# Designing a nanobody against Flavobacteriaceae ZapA

Target, cell division protein ZapA from Flavobacteriaceae (possibly one domain of it): MAALKKTKLTLEERAFETAKILLEKYQNPHNLKLEENSNLEDSYTILITLLYTEKLNEQEQLAIVSIIDEMKLLDGNR

Starting nanobody (VHH): QVQLVQSGGGLVQAGGSLRLSCAASVRNFIRYSFGWYRQAPGKQRELVADILGSGSTDYADSGKGRFTISRDNAKNTVYLQMNRLKPEDTAVYYCHAQEYFNSDVDAWGQGTQVTVSS

Structure prediction before any mutation:
């Protein structure tokens, strides 16, 4: 998943773009809904689901885990 | 089941350095966060440093500026580099692993003694 870059994107934008790319790649077998106006929480839920339902490669797992870690830091739950 | 095998440690003069290693037997190493803890005699086990799956690190004040936690995802191994060691760093050091979104999966290493003589 070398195409996912973190520079200058907000957390919400990164979560959305990562979810979009992975749903397209894995053909969304669980029919998860990602709409253009999806917020951070919706995209995040999709990413957690993908992390545990798909056989992601290392870079894809790292992309999701990086978003999870940033979410934890925003909530103060390090 | 997660198994953590520690190596490194030992006796060193004050001002010296040691590197501790913790090798994890897991399938999806990136899904784990790790911490190094230490316990001196008669004291509670305390967090020294941790590292998240993304590589983000945090340090307790006692080792900040002197200790570095790192992870090598290719080797499924976590390290604690300890520099400018002081006698008060003498303790048994433990690595700890926690799987994301699975509170029932955590593990502790066997512990390694670090002794810093003056």
């Amino acid at each position: 998943m070398a195409a996912l870059k973190k520079t200058k994107l907000t957390l919400e934008e990164r979560a959305f773009e990562t979810a979009k790319i992975l749903l397209e790649k894995y053909q969304n077998p669980h029919n998860l809904k990602l709409e253009e106006n999806s917020n951070l929480e919706d995209s995040y839920t999709i990413l957690i689901t993908l992390l545990y339902t798909e056989k992601l490669n290392e870079q894809e797992q790292l992309a999701i885990v990086s978003i999870i870690d940033e979410m934890k830091l925003l909530d103060g739950n390090r | 089941q997660v198994q953590l095998v520690q190596s490194g440690g030992g006796l060193v003069q004050a001002g010296g350095s040691l590197r501790l290693s913790c090798a994890a037997s897991v399938r999806n190493f990136i899904r784990y966060s790790f911490g190094w803890y230490r316990q001196a005699p008669g004291k509670q086990r305390e967090l020294v440093a941790d590292i998240l799956g993304s590589g983000s690190t945090d340090y307790a004040d006692s080792g900040k500026g002197r200790f570095t936690i790192s992870r090598d995802n290719a080797k499924n191994t976590v390290y604690l580099q300890m520099n400018r060691l002081k006698p008060e760093d003498t303790a048994v050091y433990y690595c700890h692993a926690q799987e994301y979104f699975n509170s029932d999966v955590d593990a502790w290493g066997q512990g390694t003694q670090v002794t810093v003589s003056s």

The site was mostly helical, with a largely hydrophobic patch (target I48, L51, Y52, L62, V65 and I68) beside a charged region (target D69, K72 and the loop residue R78). Numbering is sequential along each chain and follows no antibody scheme. All structures and binding outcomes here were predicted by a model, with none measured.

Initially, binder I30 and R31 in CDR1 met the surface around target Q61, CDR2 engaged target D69 and R78, and binder Y100 and F101 in CDR3 covered much of the hydrophobic patch. Each trial altered the best design so far, called the incumbent.

## Side chains across the three loops

Trial 1, L52→V in CDR2, was predicted to bind worse. Leucine had rested against target D69 and R78, whereas the shorter valine reached only D69, suggesting that the extra reach was useful.

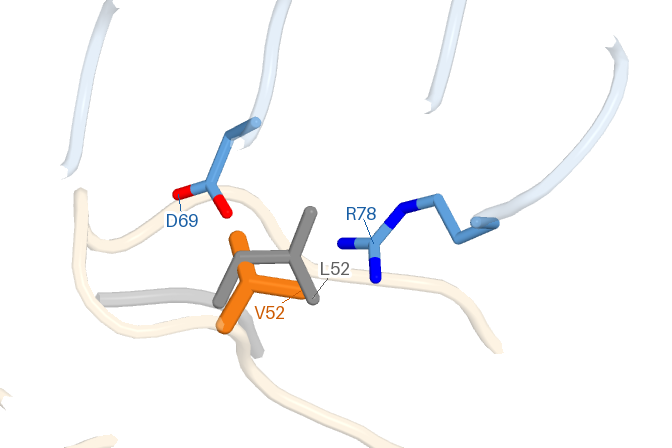
L52→V near target D69 and R78, with the old side chain gray, the new one orange and target residues blue. In every panel, a dashed line is a polar contact in that particular model; the text follows the consensus of the predictions, so the two can differ.

Trial 2, F101→W in CDR3, was strongly disfavored by the calculation. Phenylalanine had sat against target I48 and I68, but the tryptophan variant could not be placed reliably. Its larger ring system may not have fitted.

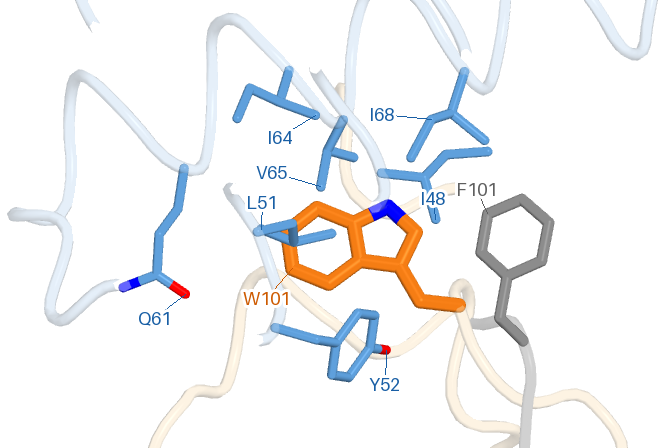
F101→W overlaid on the earlier pose, near target I48, L51, Y52 and I68.

In trial 3, I30→W in CDR1 was expected to reduce affinity greatly. Isoleucine had touched target Q61 and L62. No convincing complex emerged with tryptophan, so crowding was only a plausible explanation.

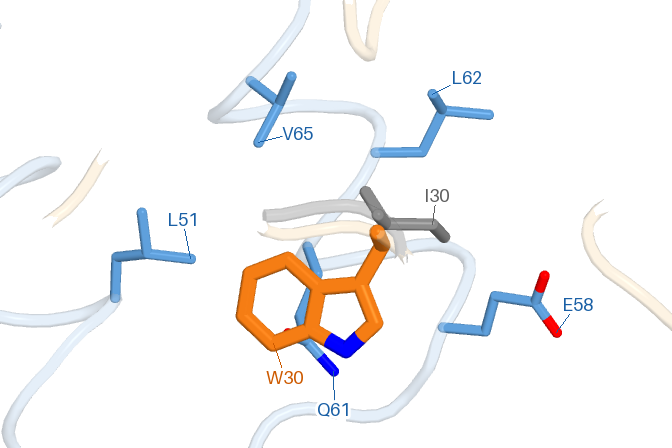
I30→W overlaid on the earlier pose, near target E58, Q61 and L62.

Trial 4 made R31→V, which was predicted to bind far worse. Arginine had lain against target Y52 and hydrogen-bonded to target Q61 and the L51 backbone. Valine's short, nonpolar side chain could supply neither bond, and the pose became uncertain. The starting design remained the incumbent.

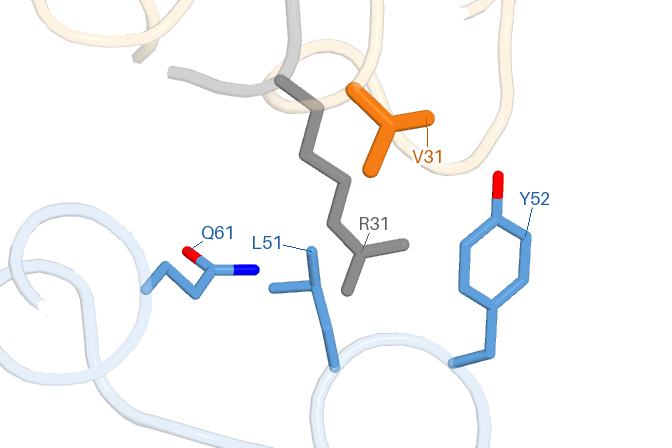
R31→V beside target L51, Y52 and Q61.

## The CDR1 and CDR3 contacts

Trial 5 combined I30→L with Y100→R and was expected to enhance affinity, becoming the incumbent. Leucine kept the contacts with target Q61 and L62. Tyrosine had covered target V65 and I68 and hydrogen-bonded to D69. Arginine instead formed a salt bridge with target D69 and bonded to the R78 backbone, although it approached the like charge of target K72.

Elsewhere, binder R27 gained a salt bridge with target E54, binder L52 reached target L73, and binder F101 reached target L51, while binder R31 and S56 each lost a hydrogen bond. Charge pairing plausibly helped, but this trial could not separate the swaps.

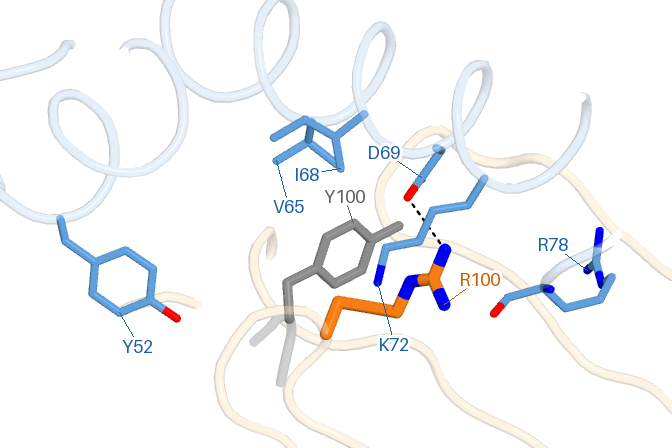
Y100→R among target V65, I68, D69, K72 and R78.

With L30→Y and R31→Q, trial 6 was expected to give a much weaker binder. The swaps put a bulky ring where leucine had met target Q61 and L62, and removed an arginine that by then also paired with target E54. The pose was unreliable, and either swap could have been responsible.

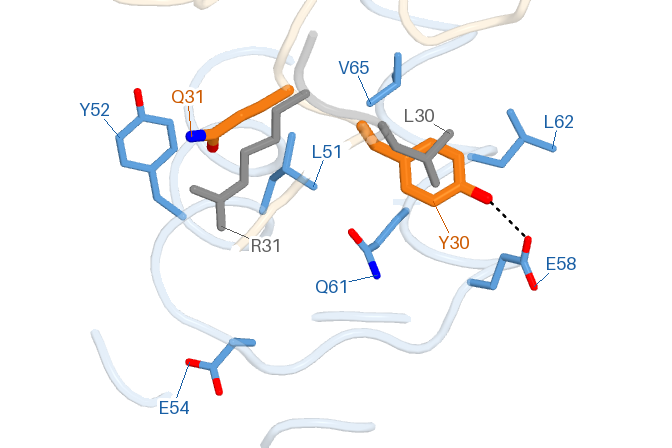
L30→Y and R31→Q near target Y52, E54, Q61 and L62.

The calculation heavily disfavored E99→R in trial 7. This CDR3 glutamate had hydrogen-bonded to target Y52. A longer, oppositely charged side chain may have disrupted that bond, though there was no dependable structure to check.

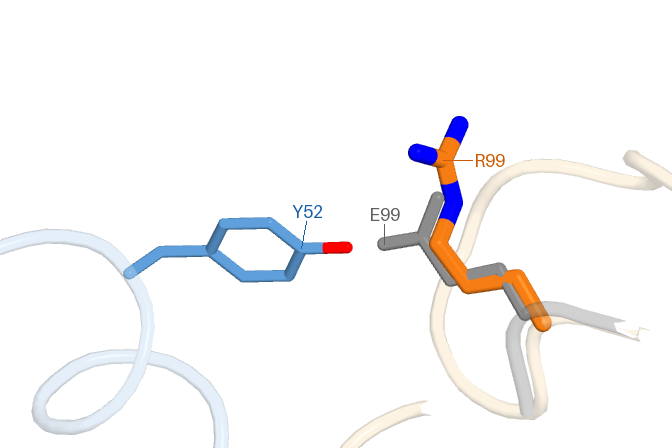
E99→R beside target Y52.

Trial 8, R100→H, was predicted to bind much worse. Histidine hydrogen-bonded to target D69 but lost the salt bridge and the bond to the target R78 backbone. Binder R27 also parted from target E54. Being shorter and mostly neutral, histidine was probably a poor substitute for arginine.

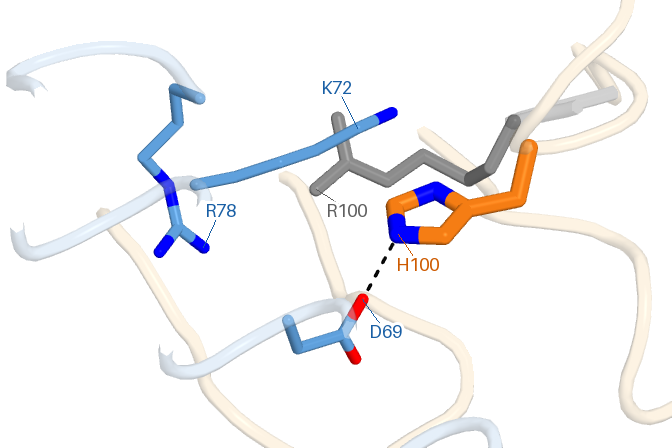
R100→H near target D69, K72 and R78.

## The CDR2 turn and the hydrophobic patch

In trial 9, S54→N was expected to reduce affinity sharply. Serine had bonded to target D69 through both backbone and side chain, while asparagine kept only the backbone bond and the packing. The bridge from binder R27 to target E54 also disappeared. A small hydroxyl seemed better suited to the D69 carboxylate.

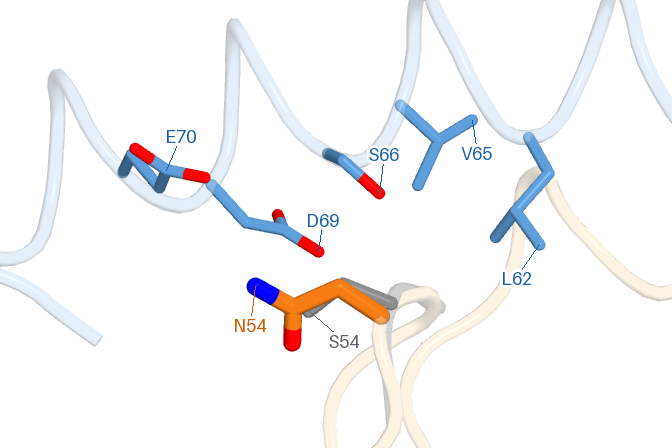
S54→N near target S66, D69 and E70.

Trial 10, G53→R, was strongly disfavored by the calculation. Glycine's backbone had bonded to target D69, and the arginine variant found no trustworthy pose. Despite the nearby negative charge, the turn may have lacked room for a large side chain.

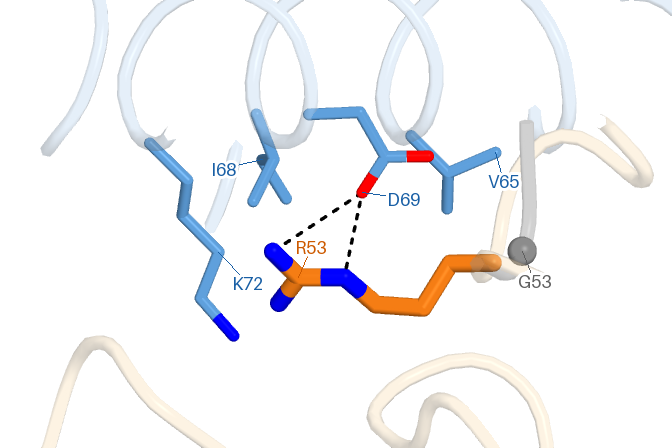
G53→R near target V65, I68, D69 and K72.

Trial 11 paired D58→L with F101→I and left predicted affinity about the same, so neither was kept. Leucine lay against target R78 as aspartate had. Isoleucine retained phenylalanine's contacts with target I48, Y52 and I68 but lost L51, suggesting that this patch did not require an aromatic ring.

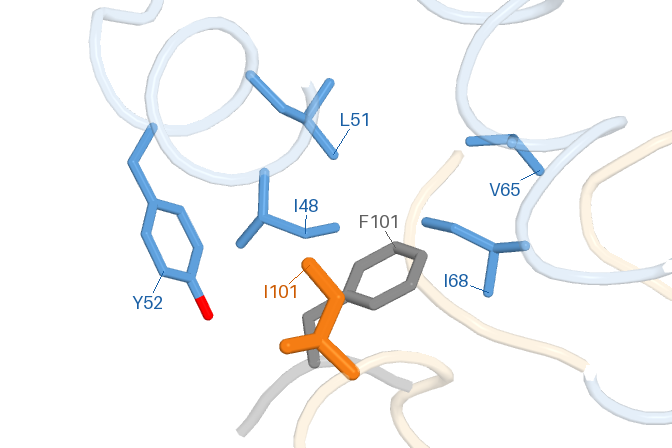
F101→I among target I48, L51, Y52 and I68.

F101→M, in trial 12, was predicted to bind better and joined L30 and R100 in the incumbent. Methionine touched target I48, Y52 and I68, and binder R100 gained a backbone hydrogen bond to target K72. Several contacts lapsed, including binder R27 with target E54 and the bond from binder G53 to target D69. A flexible hydrophobic chain may have fitted more comfortably, but the isoleucine variant had made similar contacts, so these alone did not explain the gain.

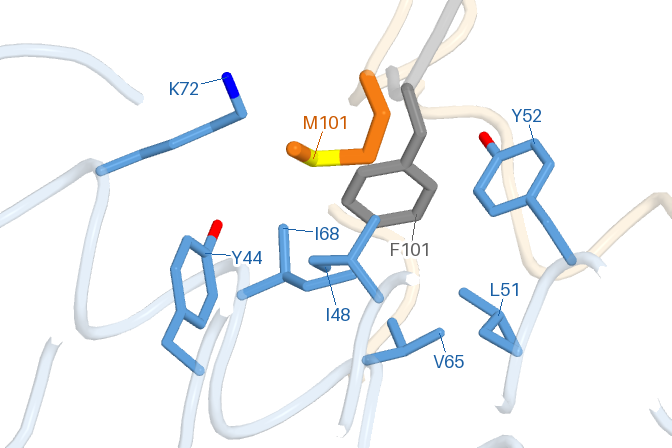
F101→M among target Y44, I48, Y52, I68 and K72.

## Around target D69, R78 and Y52

Trial 13 introduced S54→T and S56→D, and was expected to yield a weaker binder. Aspartate added a salt bridge with target R78. Threonine gained contact with target V65 but lost the backbone bond to D69. Its branching may have shifted the turn, although the two effects could not be separated.

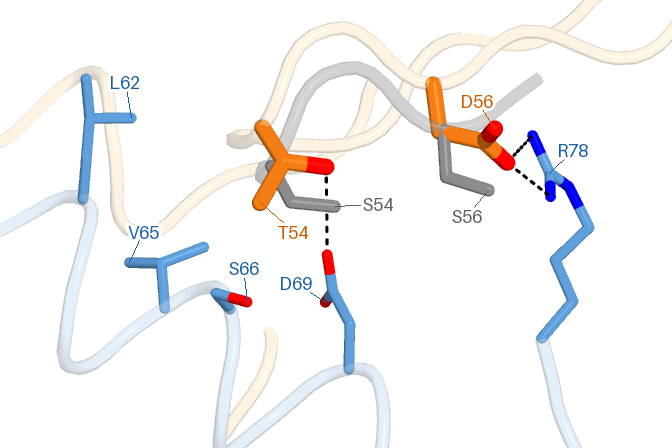
S54→T and S56→D near target V65, S66, D69 and R78.

Together, G53→Y and T57→M in trial 14 were predicted to bind far worse. Glycine had only grazed target L62, V65 and D69, and threonine had scarcely met target R78. No reliable pose was found. Crowding at binder position 53 would agree with trial 10, but methionine could also have contributed.

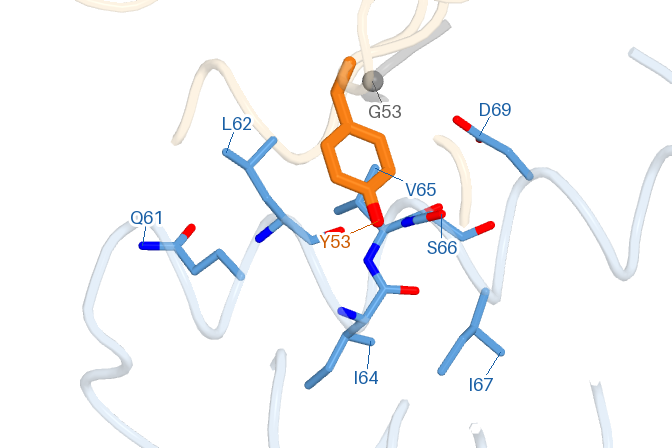
G53→Y overlaid on the earlier pose, near target L62, V65, S66 and D69.

Trial 15, R31→Y, was expected to reduce affinity substantially. Tyrosine preserved the bond to the target L51 backbone and lay against target L51 and Y52. However, neighboring binder L30 lost contact with target Q61 and L62, so accommodating the ring may have displaced CDR1.

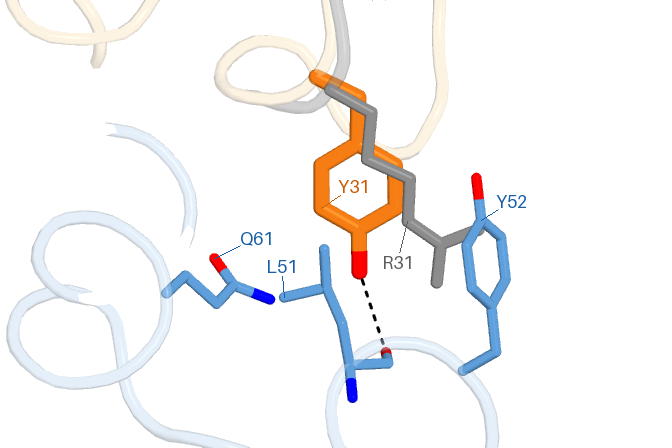
R31→Y beside target L51, Y52 and Q61.

In trial 16, L52→F was expected to make a far weaker binder. Like leucine, phenylalanine met target D69 and R78, but binder D58 lost its contact with that arginine. Taken with the valine result, this suggested a narrow size preference.

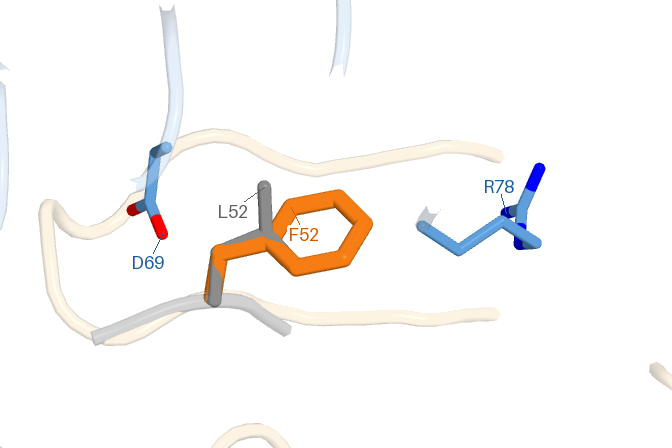
L52→F near target D69 and R78.

The calculation strongly disfavored trial 17, the reversion R100→Y. Tyrosine returned to target V65 and I68 and hydrogen-bonded to D69, giving up the salt bridge and the bonds to target K72 and R78. Binder M101 also lost target I68. This single swap supported arginine's own contribution, at least alongside binder L30 and M101.

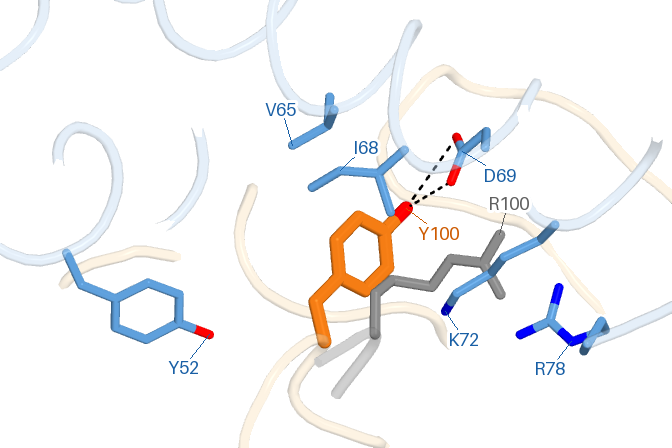
R100→Y among target V65, I68, D69, K72 and R78.

Predicted binding was essentially unchanged by T57→Q in trial 18, and threonine stayed. Both side chains only brushed target R78, probably leaving little to gain or lose.

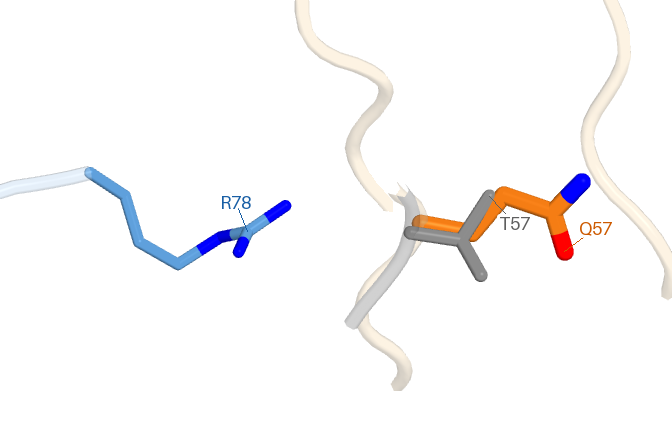
T57→Q beside target R78.

Trial 19, R31→F, was predicted to bind worse. Phenylalanine rested on target L51 and Y52 without arginine's hydrogen bond to the L51 backbone. Tyrosine had kept that bond yet suffered more, so the bond alone could not explain the preference. Arginine's reach, flexibility and charge may all have mattered.

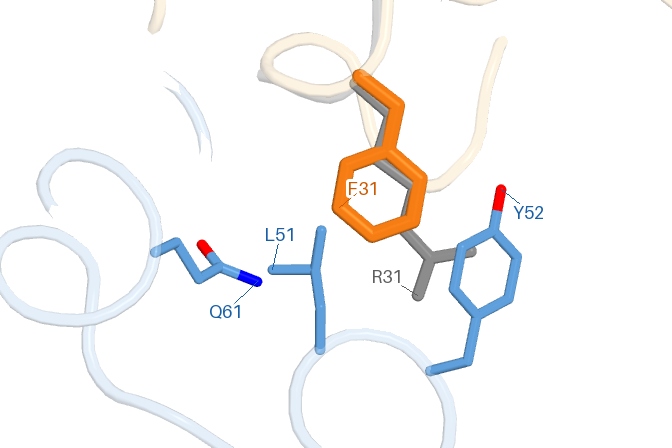
R31→F beside target L51, Y52 and Q61.

## The whole interface

The best design came from trial 12 and carried I30→L, Y100→R and F101→M. It was predicted to bind far better than the start, with a confidently modelled interface.

Final nanobody: QVQLVQSGGGLVQAGGSLRLSCAASVRNFLRYSFGWYRQAPGKQRELVADILGSGSTDYADSGKGRFTISRDNAKNTVYLQMNRLKPEDTAVYYCHAQERMNSDVDAWGQGTQVTVSS

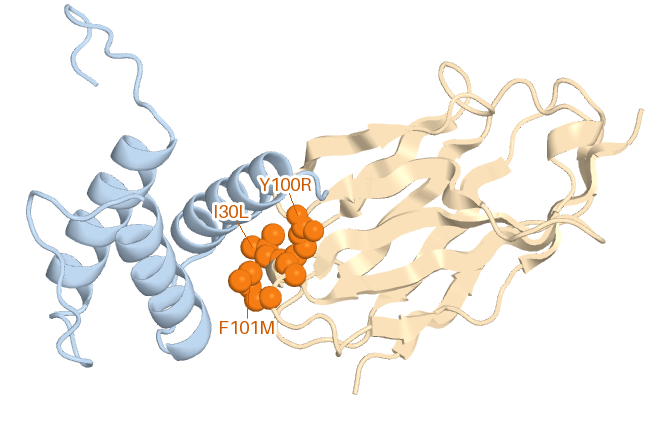
The final complex, with the target pale blue, the binder pale orange and side chains that differ from the start as orange spheres.

In CDR3, the predictions favored arginine at 100 to pair with target D69, beside a flexible hydrophobic residue at 101, best supplied by methionine, against target I48, Y52 and I68. They also favored keeping binder E99 and R31 against target Y52, with a medium-sized aliphatic residue at 30 against target Q61 and L62.

In CDR2, they favored leucine at 52, glycine at 53 and serine at 54 around target D69. Binder D50, S56 and D58 flanked target R78, though none was tested alone, and binder position 57 tolerated glutamine. The calculations argued against aromatics at binder positions 30, 31, 52 and 100, tryptophan at 101, valine at 31 or 52, larger residues at 53 or 54, and charge reversal at 99.